A tryptophan set in a helix is the most distinctive residue of this site on a Photobacterium RNA polymerase sigma factor. It shares the surface with other aromatic side chains, several aliphatic ones and a cluster of aspartates.

The target sequence is: MNILNNGLLNESDLICFFQKNRIKRNEIFSLLIKPYWSSLYSRCMYRINDRSSIDDVVQDVLLRIYQALPKYFHKGMFKTWIYTIADNVCYSHLAKKMIYNKKKHFNK

The binder is an antibody Fv, which starts as: VH: QVQLVESGGNVVQPGRSLRLSCTASGFILIFTNFHWVRQAPDKGLEWVAIIRDFSGRKFYADSVKGRFTISRDNSKDTLYLQMNSLRAEDTAVYYCAKDEEIFGQSYGMDVWGQGTTVTVSS VL: DIQMTQSPSTLSASVGDRVTITCRASQSISNNLAWYQQKPGKAPKLLIYKASTLQSGVPSRFSGSGSGTEFTLTISGLQPDDFATYYCQQYYSGYTFGQGTKVEIK

Structure prediction before any mutation:
């Protein structure tokens, strides 16, 4: 828990720790994404423009980033990299129209 | 590890307003959702409201929609329930609770506060 | 809205009994079902999520089964600590609790 109690680690340190260690990955990932969360959400909402599927889209974006992060190697490009993943997920969802059997969060 | 503590329950007259607070301690994941769940005397659990992780999206039970507002102050790790136009039927113990949705997988509400009592009577 | 119906509403049992509580959803919820235990004056406690996955720290005498619309909570070898009210809760679309099942001493 030292890494979580400290706040001394910058983005590069958190990426490195995530890549080299399997412990506390959900916590490290949360710390990495927090600075970008509102911009990621806004970016996805702009492209999808569908309140009924946006939560599912954002969850897919987070999964793709999480799965790809162990192989991330472009220093200083993290923001651009996560936005590229987000855009690609959004385009894939638009092309598929809808995932029929996927759980919906709320009717609105 | 995460702990939730509610406060702000009181005895109030119908038509009045009340704001409940829920203070979270411990590390909160971006995957976390916060809920209000209530229980009238000698009755079952009734879900009231949710605020989703960092998106801030909010949803309400039909019984409270338009009267209650859930909100969050991330700087203080505090959740609120603003209750307006209170009715006798809103009399209950109000719990805050959290669950998580991680990569499309939902988990049950694993952390609950001990509740705060709201009584709406003349 | 998805409604959740529990049966029975009240159940009398003795220590050592095998107890089964049933929960039915008004439409398929896949495995998006949790079970909670609540004792008087206390907050609910999560027992089971995803229909059959035991929450950490919950005794193995609790088990859950089911998928789709029909779900069961089973307590094998009821203990004095297990006399409580039990709630199922769907989280497939919105959040809905069953009305509860009170397990009492016979």
């Amino acid at each position: 828990m030292n890494i979580l109690n400290n706040g001394l680690l910058n983005e590069s340190d958190l990426i490195c720790f995530f890549q080299k260690n399997r412990i506390k990955r959900n916590e490290i990932f949360s710390l990495l994404i927090k600075p970008y969360w509102s911009s990621l959400y806004s970016r996805c909402m702009y492209r999808i423009n569908d309140r009924s599927s946006i939560d599912d889209v954002v969850q897919d974006v987070l999964l793709r980033i999480y799965q790809a992060l162990p192989k991330y190697f472009h220093k200083g490009m993290f923001k651009t990299w996560i936005y590229t993943i987000a855009d690609n997920v959004c385009y894939s969802h638009l092309a598929k129209k809808m995932i029929y059997n996927k759980k919906k969060h709320f009717n609105k | 590890q995460v702990q939730l503590v509610e406060s702000g329950g009181n005895v109030v007259q119908p038509g009045r307003s009340l704001r409940l607070s829920c203070t979270a301690s411990g590390f909160i994941l971006i995957f976390t959702n916060f809920h209000w769940v209530r229980q009238a005397p000698d009755k079952g659990l009734e879900w009231v409201a949710i605020i989703r992780d960092f998106s801030g999206r909010k949803f309400y039970a039909d019984s409270v929609k338009g009267r209650f507002t859930i909100s969050r102050d991330n700087s203080k790790d505090t959740l609120y329930l603003q209750m307006n136009s209170l009715r006798a039927e809103d009399t209950a113990v109000y719990y805050c609770a959290k669950d998580e949705e991680i990569f499309g997988q939902s988990y049950g509400m694993d952390v609950w506060g001990q509740g705060t009592t709201v009584t709406v009577s003349s | 809205d998805i409604q959740m119906t529990q049966s029975p509403s009240t159940l009398s049992a003795s220590v050592g009994d095998r107890v089964t509580i049933t929960c039915r959803a008004s439409q398929s919820i896949s495995n998006n079902l949790a079970w909670y235990q609540q004792k008087p004056g206390k907050a609910p406690k999560l027992l089971i999520y995803k229909a059959s996955t035991l929450q950490s720290g919950v005794p193995s005498r609790f088990s859950g089964s089911g998928s789709g619309t029909e779900f069961t909570l089973t307590i094998s070898g009821l203990q004095p600590d297990d006399f409580a009210t039990y709630y199922c809760q769907q989280y497939y679309s919105g959040y809905t609790f069953g009305q509860g099942t009170k397990v009492e001493i016979k």

Numbering runs sequentially along each chain. All structures and binding effects here come from computation, not measurement.

The starting interface has no light-chain contacts. Heavy-chain CDR-H1 lies along the target between N26 and K34, CDR-H2 meets target W37, Y41 and D55, and F103 of CDR-H3 rests on target L62, L63 and Y66.

## Round 1: G56R and G104Y

Heavy-chain G56R and G104Y together leave computed binding about the same. Position 56, in CDR-H2, has no lasting contact with either side chain. In CDR-H3, where glycine only grazes target Q59, tyrosine lies against target Q59 and K102 and hydrogen-bonds to D60 and the D56 backbone. Losses elsewhere may offset this, since heavy-chain F27 leaves target L4 and heavy-chain D53 leaves target W37. The starting design remains the current lead.

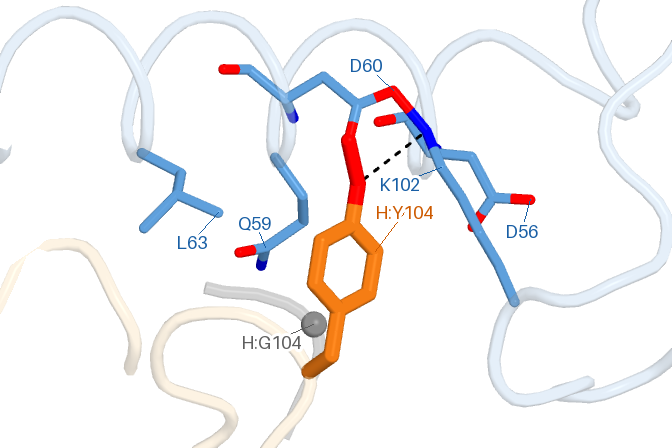
Heavy-chain G104Y, with the old residue in gray, the new side chain in orange, and target D56, Q59, D60, L63 and K102 in blue. Here and below, any dashes link polar atoms that lie close in one sampled model; the text follows the consensus of the predictions, so the two can differ.

## Round 2: G56R

On its own, heavy-chain G56R makes little difference to predicted binding. The arginine finds no stable partner, just like the glycine, and heavy-chain D53 again comes off target W37. The change is not kept.

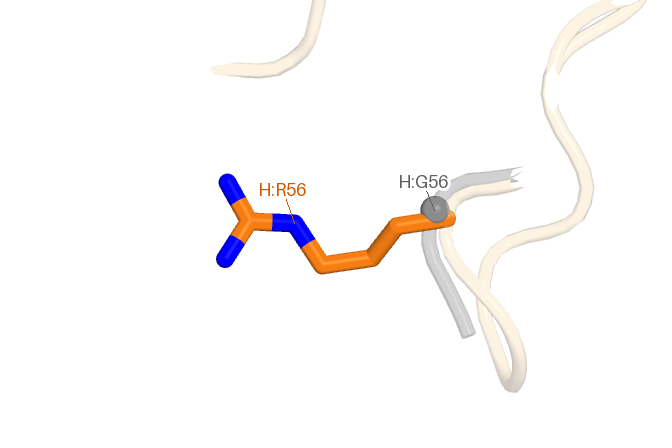
Heavy-chain G56R, with no target residue near enough to draw.

## Round 3: D53Q and G104Y

With heavy-chain D53Q and G104Y, the modelled interaction gets much stronger. Position 53 trades contact with target W37 for a hydrogen bond to target Q59. The tyrosine again covers target Q59 and bonds to D60 and the D56 backbone. Heavy-chain F54 extends onto target D55 and Q59, although heavy-chain R57 loses its salt bridge to D55.

Removing a negative charge near the target's aspartates plausibly helps the loops settle, but neither change is tested alone. Both enter the current lead.

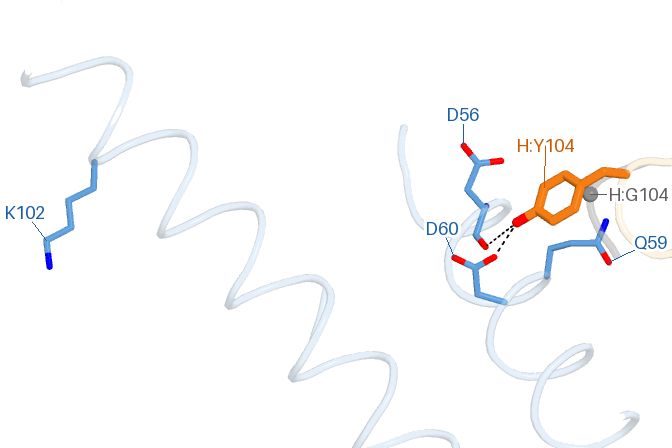
Heavy-chain G104Y beside target D56, Q59, D60 and K102.

## Round 4: L29S

Heavy-chain L29S gives a much poorer predicted binder. The CDR-H1 leucine leans on target E27, whereas serine only brushes target S30. Farther away, heavy-chain Q53 and S55 lose hydrogen bonds to target Q59 and D55, respectively. The leucine's bulk may help seat the neighbouring loops, and it stays.

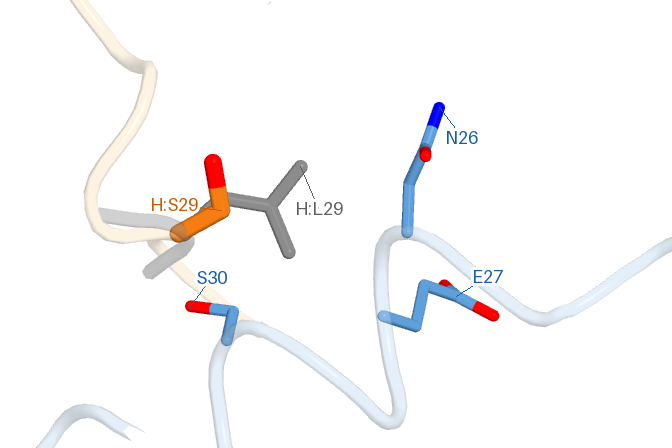
Heavy-chain L29S near target N26, E27 and S30.

## Round 5: F103V and Y104R

Pairing heavy-chain F103V with Y104R sends computed binding sharply down. The old rings provide hydrophobic contact with target L62, L63 and Y66 and hydrogen bonds to target D56 and D60. The variant cannot be placed reliably, so its contacts are unknown. Valine may be too short, and arginine may fit poorly despite the nearby acids, but the effects cannot be separated. Both are dropped.

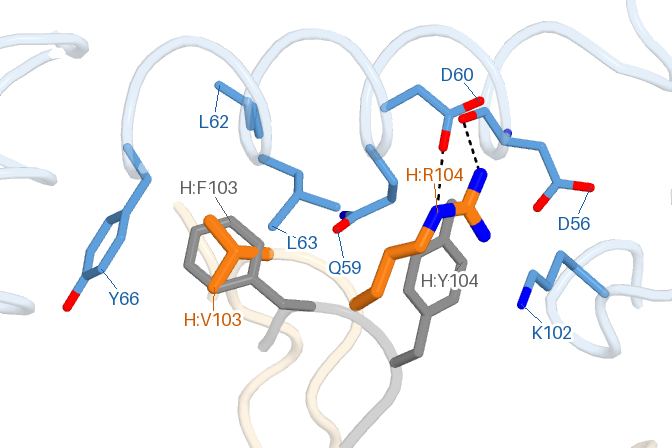
Heavy-chain F103V and Y104R with target D56, Q59, D60, L62, L63, Y66 and K102.

## Round 6: E101Y

Heavy-chain E101Y is expected to enhance affinity. The CDR-H3 glutamate hardly reaches target Q59, while tyrosine rests against it and adds a backbone hydrogen bond. Heavy-chain F31 also picks up target L62. As in round 3, an acid is removed near an acidic surface, so reduced repulsion and better packing could both contribute. Y101 joins the current lead.

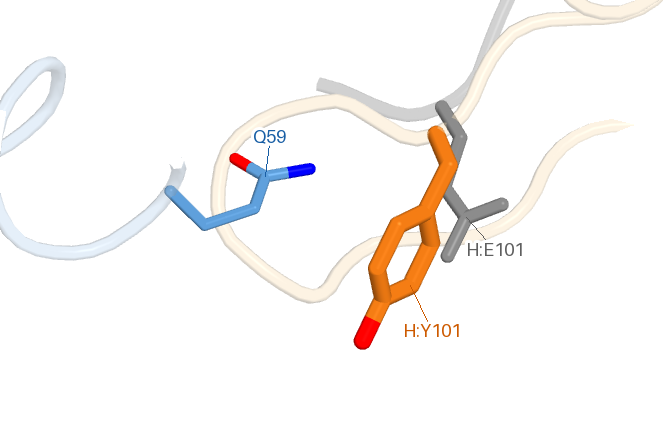
Heavy-chain E101Y next to target Q59.

## Round 7: F54L

After heavy-chain F54L, the modelled interaction gets weaker. Phenylalanine spans target W37, D55, V58, Q59 and L62. Leucine keeps the hydrophobic partners and adds a backbone hydrogen bond to W37, but gives up D55 and Q59. The bond from heavy-chain Q53 to target Q59 also goes. New salt bridges from heavy-chain R52 and R57 to target D55 apparently do not make up for the shorter reach, and the change is set aside.

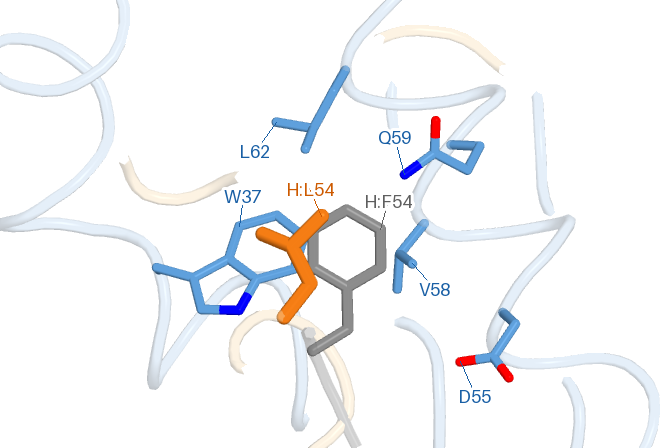
Heavy-chain F54L among target W37, D55, V58, Q59 and L62.

## Round 8: F54M and S55F

Heavy-chain F54M with S55F is a far poorer predicted binder. Methionine holds target W37, Q59 and L62 but releases D55 and V58. At heavy-chain 55, serine's hydrogen bonds to target D55 give way to a ring against target W37, Y41, D55 and V58. Heavy-chain I30 and F31 both lose target L62, suggesting that the bulkier CDR-H2 displaces CDR-H1. Neither change is retained.

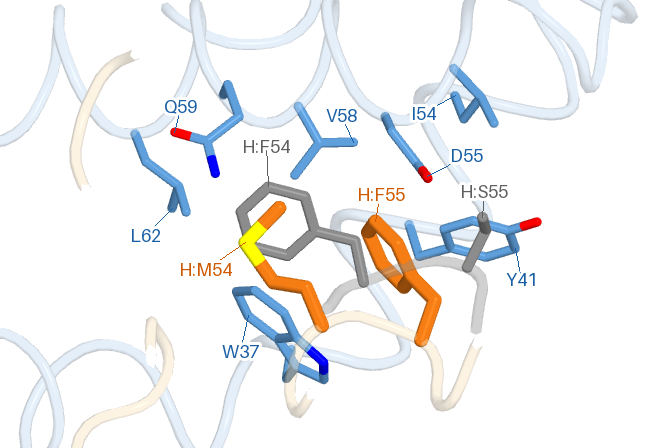
Heavy-chain F54M and S55F with target W37, Y41, I54, D55, V58, Q59 and L62.

## Round 9: G56R

Heavy-chain G56R, now made on the current lead, is expected to reduce affinity. Glycine has no steady partner, and arginine merely skims target S38. The binder shifts, taking heavy-chain F31 off target L62 and heavy-chain F54 off target D55 and Q59. A previously neutral change seems here to cost established packing, so the current lead stands.

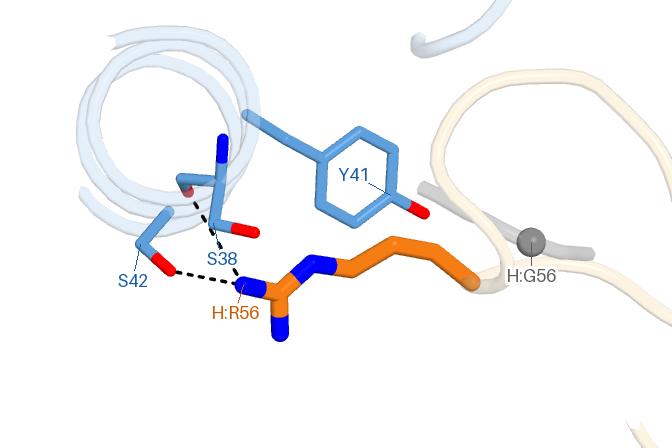
Heavy-chain G56R near target S38, Y41 and S42, with the old binder superimposed on the new pose.

## Round 10: L29S

When heavy-chain L29S is repeated with Y101 present, computed binding again goes down steeply. Leucine's contacts with target N26 and E27 shrink to a glancing touch on target S30. The binder moves, and heavy-chain F31 and F54 leave target L62. This supports a positioning role for the leucine, which is kept.

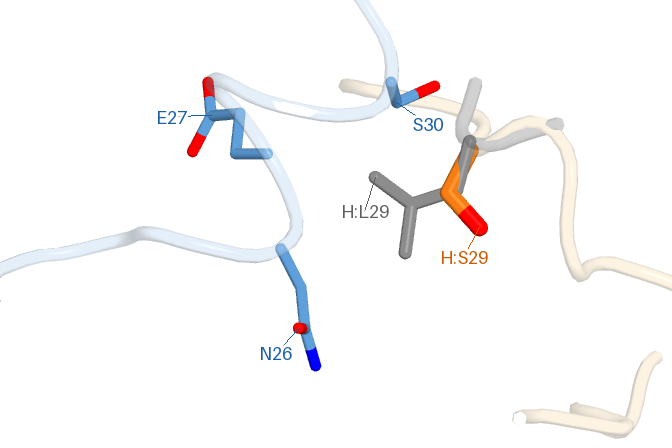
Heavy-chain L29S alongside target N26, E27 and S30.

## Round 11: R52K, F54L and G56R

Combining heavy-chain R52K, F54L and G56R yields a better predicted binder. Lysine forms a salt bridge with target D55, where the outgoing arginine has no lasting contact. Leucine again narrows the footprint of position 54 to target W37, V58 and L62, with a backbone bond to W37. Position 56, previously free, now lies on target Y41. Heavy-chain S55 gains target I54 and a backbone bond to Y41, while heavy-chain Q53 loses its bond to target Q59.

F54L and G56R each weaken predicted binding alone, so the loop probably refits as a unit, though R52K is never isolated. All three pass into the current lead.

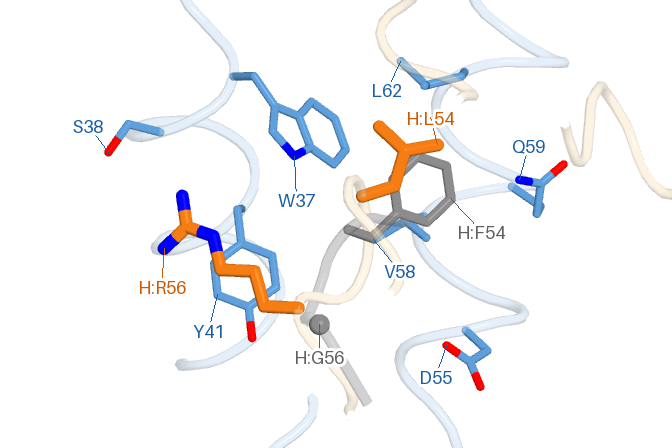
Heavy-chain F54L and G56R with target W37, S38, Y41, D55, V58, Q59 and L62.

## Round 12: Q53Y, R56I and F103L

Heavy-chain Q53Y, R56I and F103L make the modelled interaction far weaker. Beforehand, the glutamine grazes target W37, the arginine lies on target Y41, and the phenylalanine covers target L62, L63 and Y66. No dependable arrangement emerges afterwards, so contacts cannot explain the loss. Round 5 also replaces F103 and ends the same way, which implicates that ring without proving its role. The set is discarded.

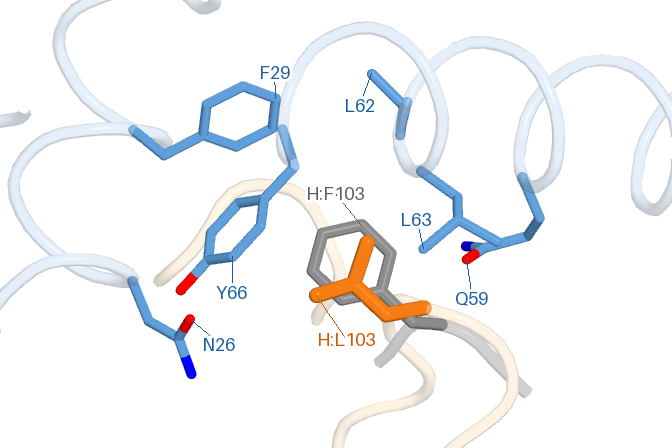
Heavy-chain F103L with target N26, F29, Q59, L62, L63 and Y66.

## Round 13: Y104I

Heavy-chain Y104I is expected to reduce affinity greatly. Tyrosine hydrogen-bonds to target D56, Q59 and D60, whereas isoleucine holds no persistent contact. Heavy-chain K52 also loses its bridge to target D55. A short, branched hydrocarbon seems ill suited to this polar patch, and tyrosine stays.

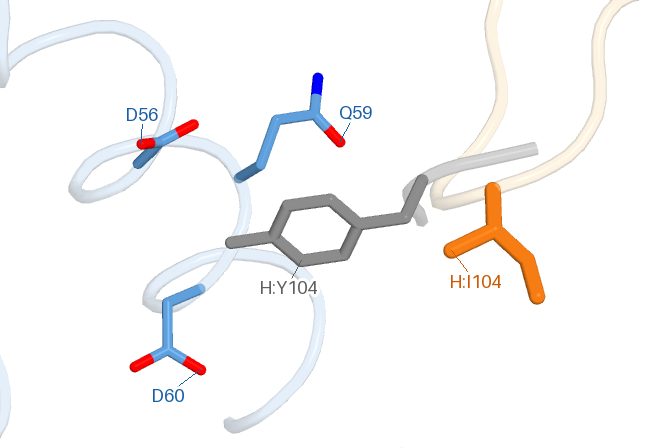
Heavy-chain Y104I facing target D56, Q59 and D60.

## Round 14: K52R, I102Q and Y104Q

With heavy-chain K52R, I102Q and Y104Q, computed binding falls a long way. Arginine loses the lysine's bridge to target D55, and position 102 swaps packing on target N26 for a hydrogen bond. Glutamine at 104 reproduces the tyrosine's contacts, yet CDR-H2 loses contacts with target Y41, I54 and V58. Preserving the bonds at 104 evidently does not suffice, although no single change can be blamed. None is carried forward.

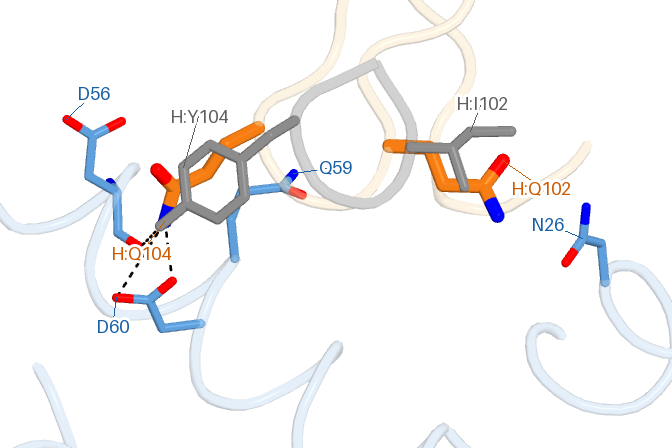
Heavy-chain I102Q and Y104Q with target N26, D56, Q59 and D60.

## Round 15: Y104L

Heavy-chain Y104L produces a much poorer predicted binder. Leucine touches target D56 and Q59 and keeps the backbone bond to Q59, but its side chain cannot hydrogen-bond to D56 or D60. Heavy-chain S55 and R57 also slip off target I54. Packing alone appears inadequate at 104, and the current lead is unchanged.

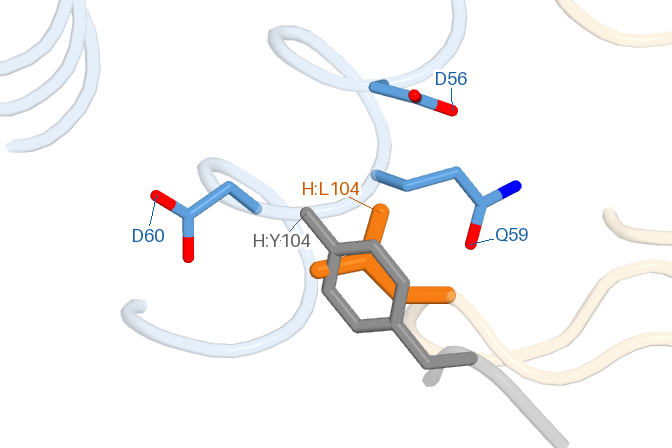
Heavy-chain Y104L against target D56, Q59 and D60.

## Round 16: F31Y, L54F and Y104Q

Under heavy-chain F31Y, L54F and Y104Q, the modelled interaction gets much weaker. Position 31 leaves target F29 and L62 for S30 and a bond to the N26 backbone, perhaps because its new hydroxyl needs a polar partner. Position 54 gains target Y41 but loses L62 and the backbone bond to W37. Glutamine at 104 still bonds to target Q59 and D60, but no longer to D56. Any of these could contribute, and all are dropped.

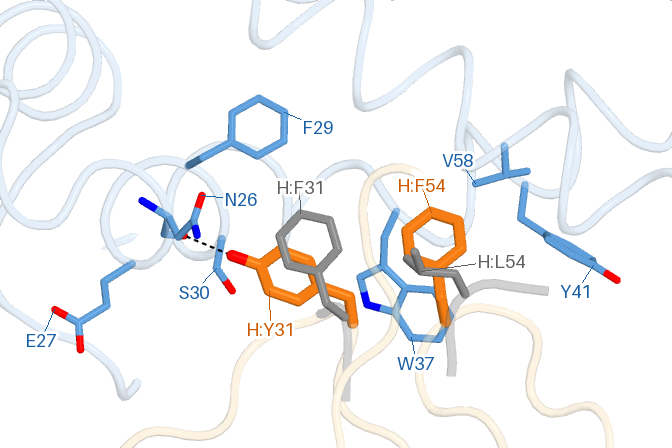
Heavy-chain F31Y and L54F with target N26, E27, F29, S30, W37, Y41 and V58.

## What the target asks of a binder

The best design overall comes from round 11 and carries heavy-chain R52K, D53Q, F54L, G56R, E101Y and G104Y. It is a far better predicted binder than the start, with a confidently modelled interface.

Its sequence is: VH: QVQLVESGGNVVQPGRSLRLSCTASGFILIFTNFHWVRQAPDKGLEWVAIIKQLSRRKFYADSVKGRFTISRDNSKDTLYLQMNSLRAEDTAVYYCAKDEYIFYQSYGMDVWGQGTTVTVSS VL: DIQMTQSPSTLSASVGDRVTITCRASQSISNNLAWYQQKPGKAPKLLIYKASTLQSGVPSRFSGSGSGTEFTLTISGLQPDDFATYYCQQYYSGYTFGQGTKVEIK

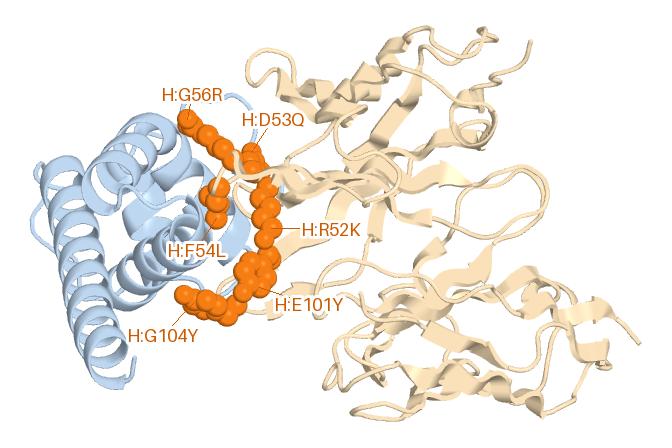
The whole final complex, with the target pale blue, the binder pale orange and the side chains that differ from the start as orange spheres.

The predictions favor an interface built from all three heavy-chain loops. In CDR-H1, they favor hydrophobic F27, L29, I30 and F31 along the target helix from N26 to K34, with the clearest evidence for leucine over serine at 29.

In CDR-H3, they favor aromatics: tyrosine at 101 against target Q59, probably phenylalanine at 103 over target L62, L63 and Y66, and tyrosine at 104, whose ring and hydroxyl suit target Q59, D56 and D60.

In CDR-H2, they favor a combination: lysine at 52 for target D55, neutral glutamine at 53, leucine at 54 for target W37, V58 and L62, a small polar serine at 55, and arginine at 56 on target Y41.

They argue against aliphatic residues at heavy-chain 104 and against introducing F54L or G56R singly. More tentatively, they disfavor acids at heavy-chain 53 and 101, bulk at 55 and smaller side chains at 103. A new salt bridge to target D55 is a poor guide by itself, because several weaker predicted binders gain one while losing contacts elsewhere.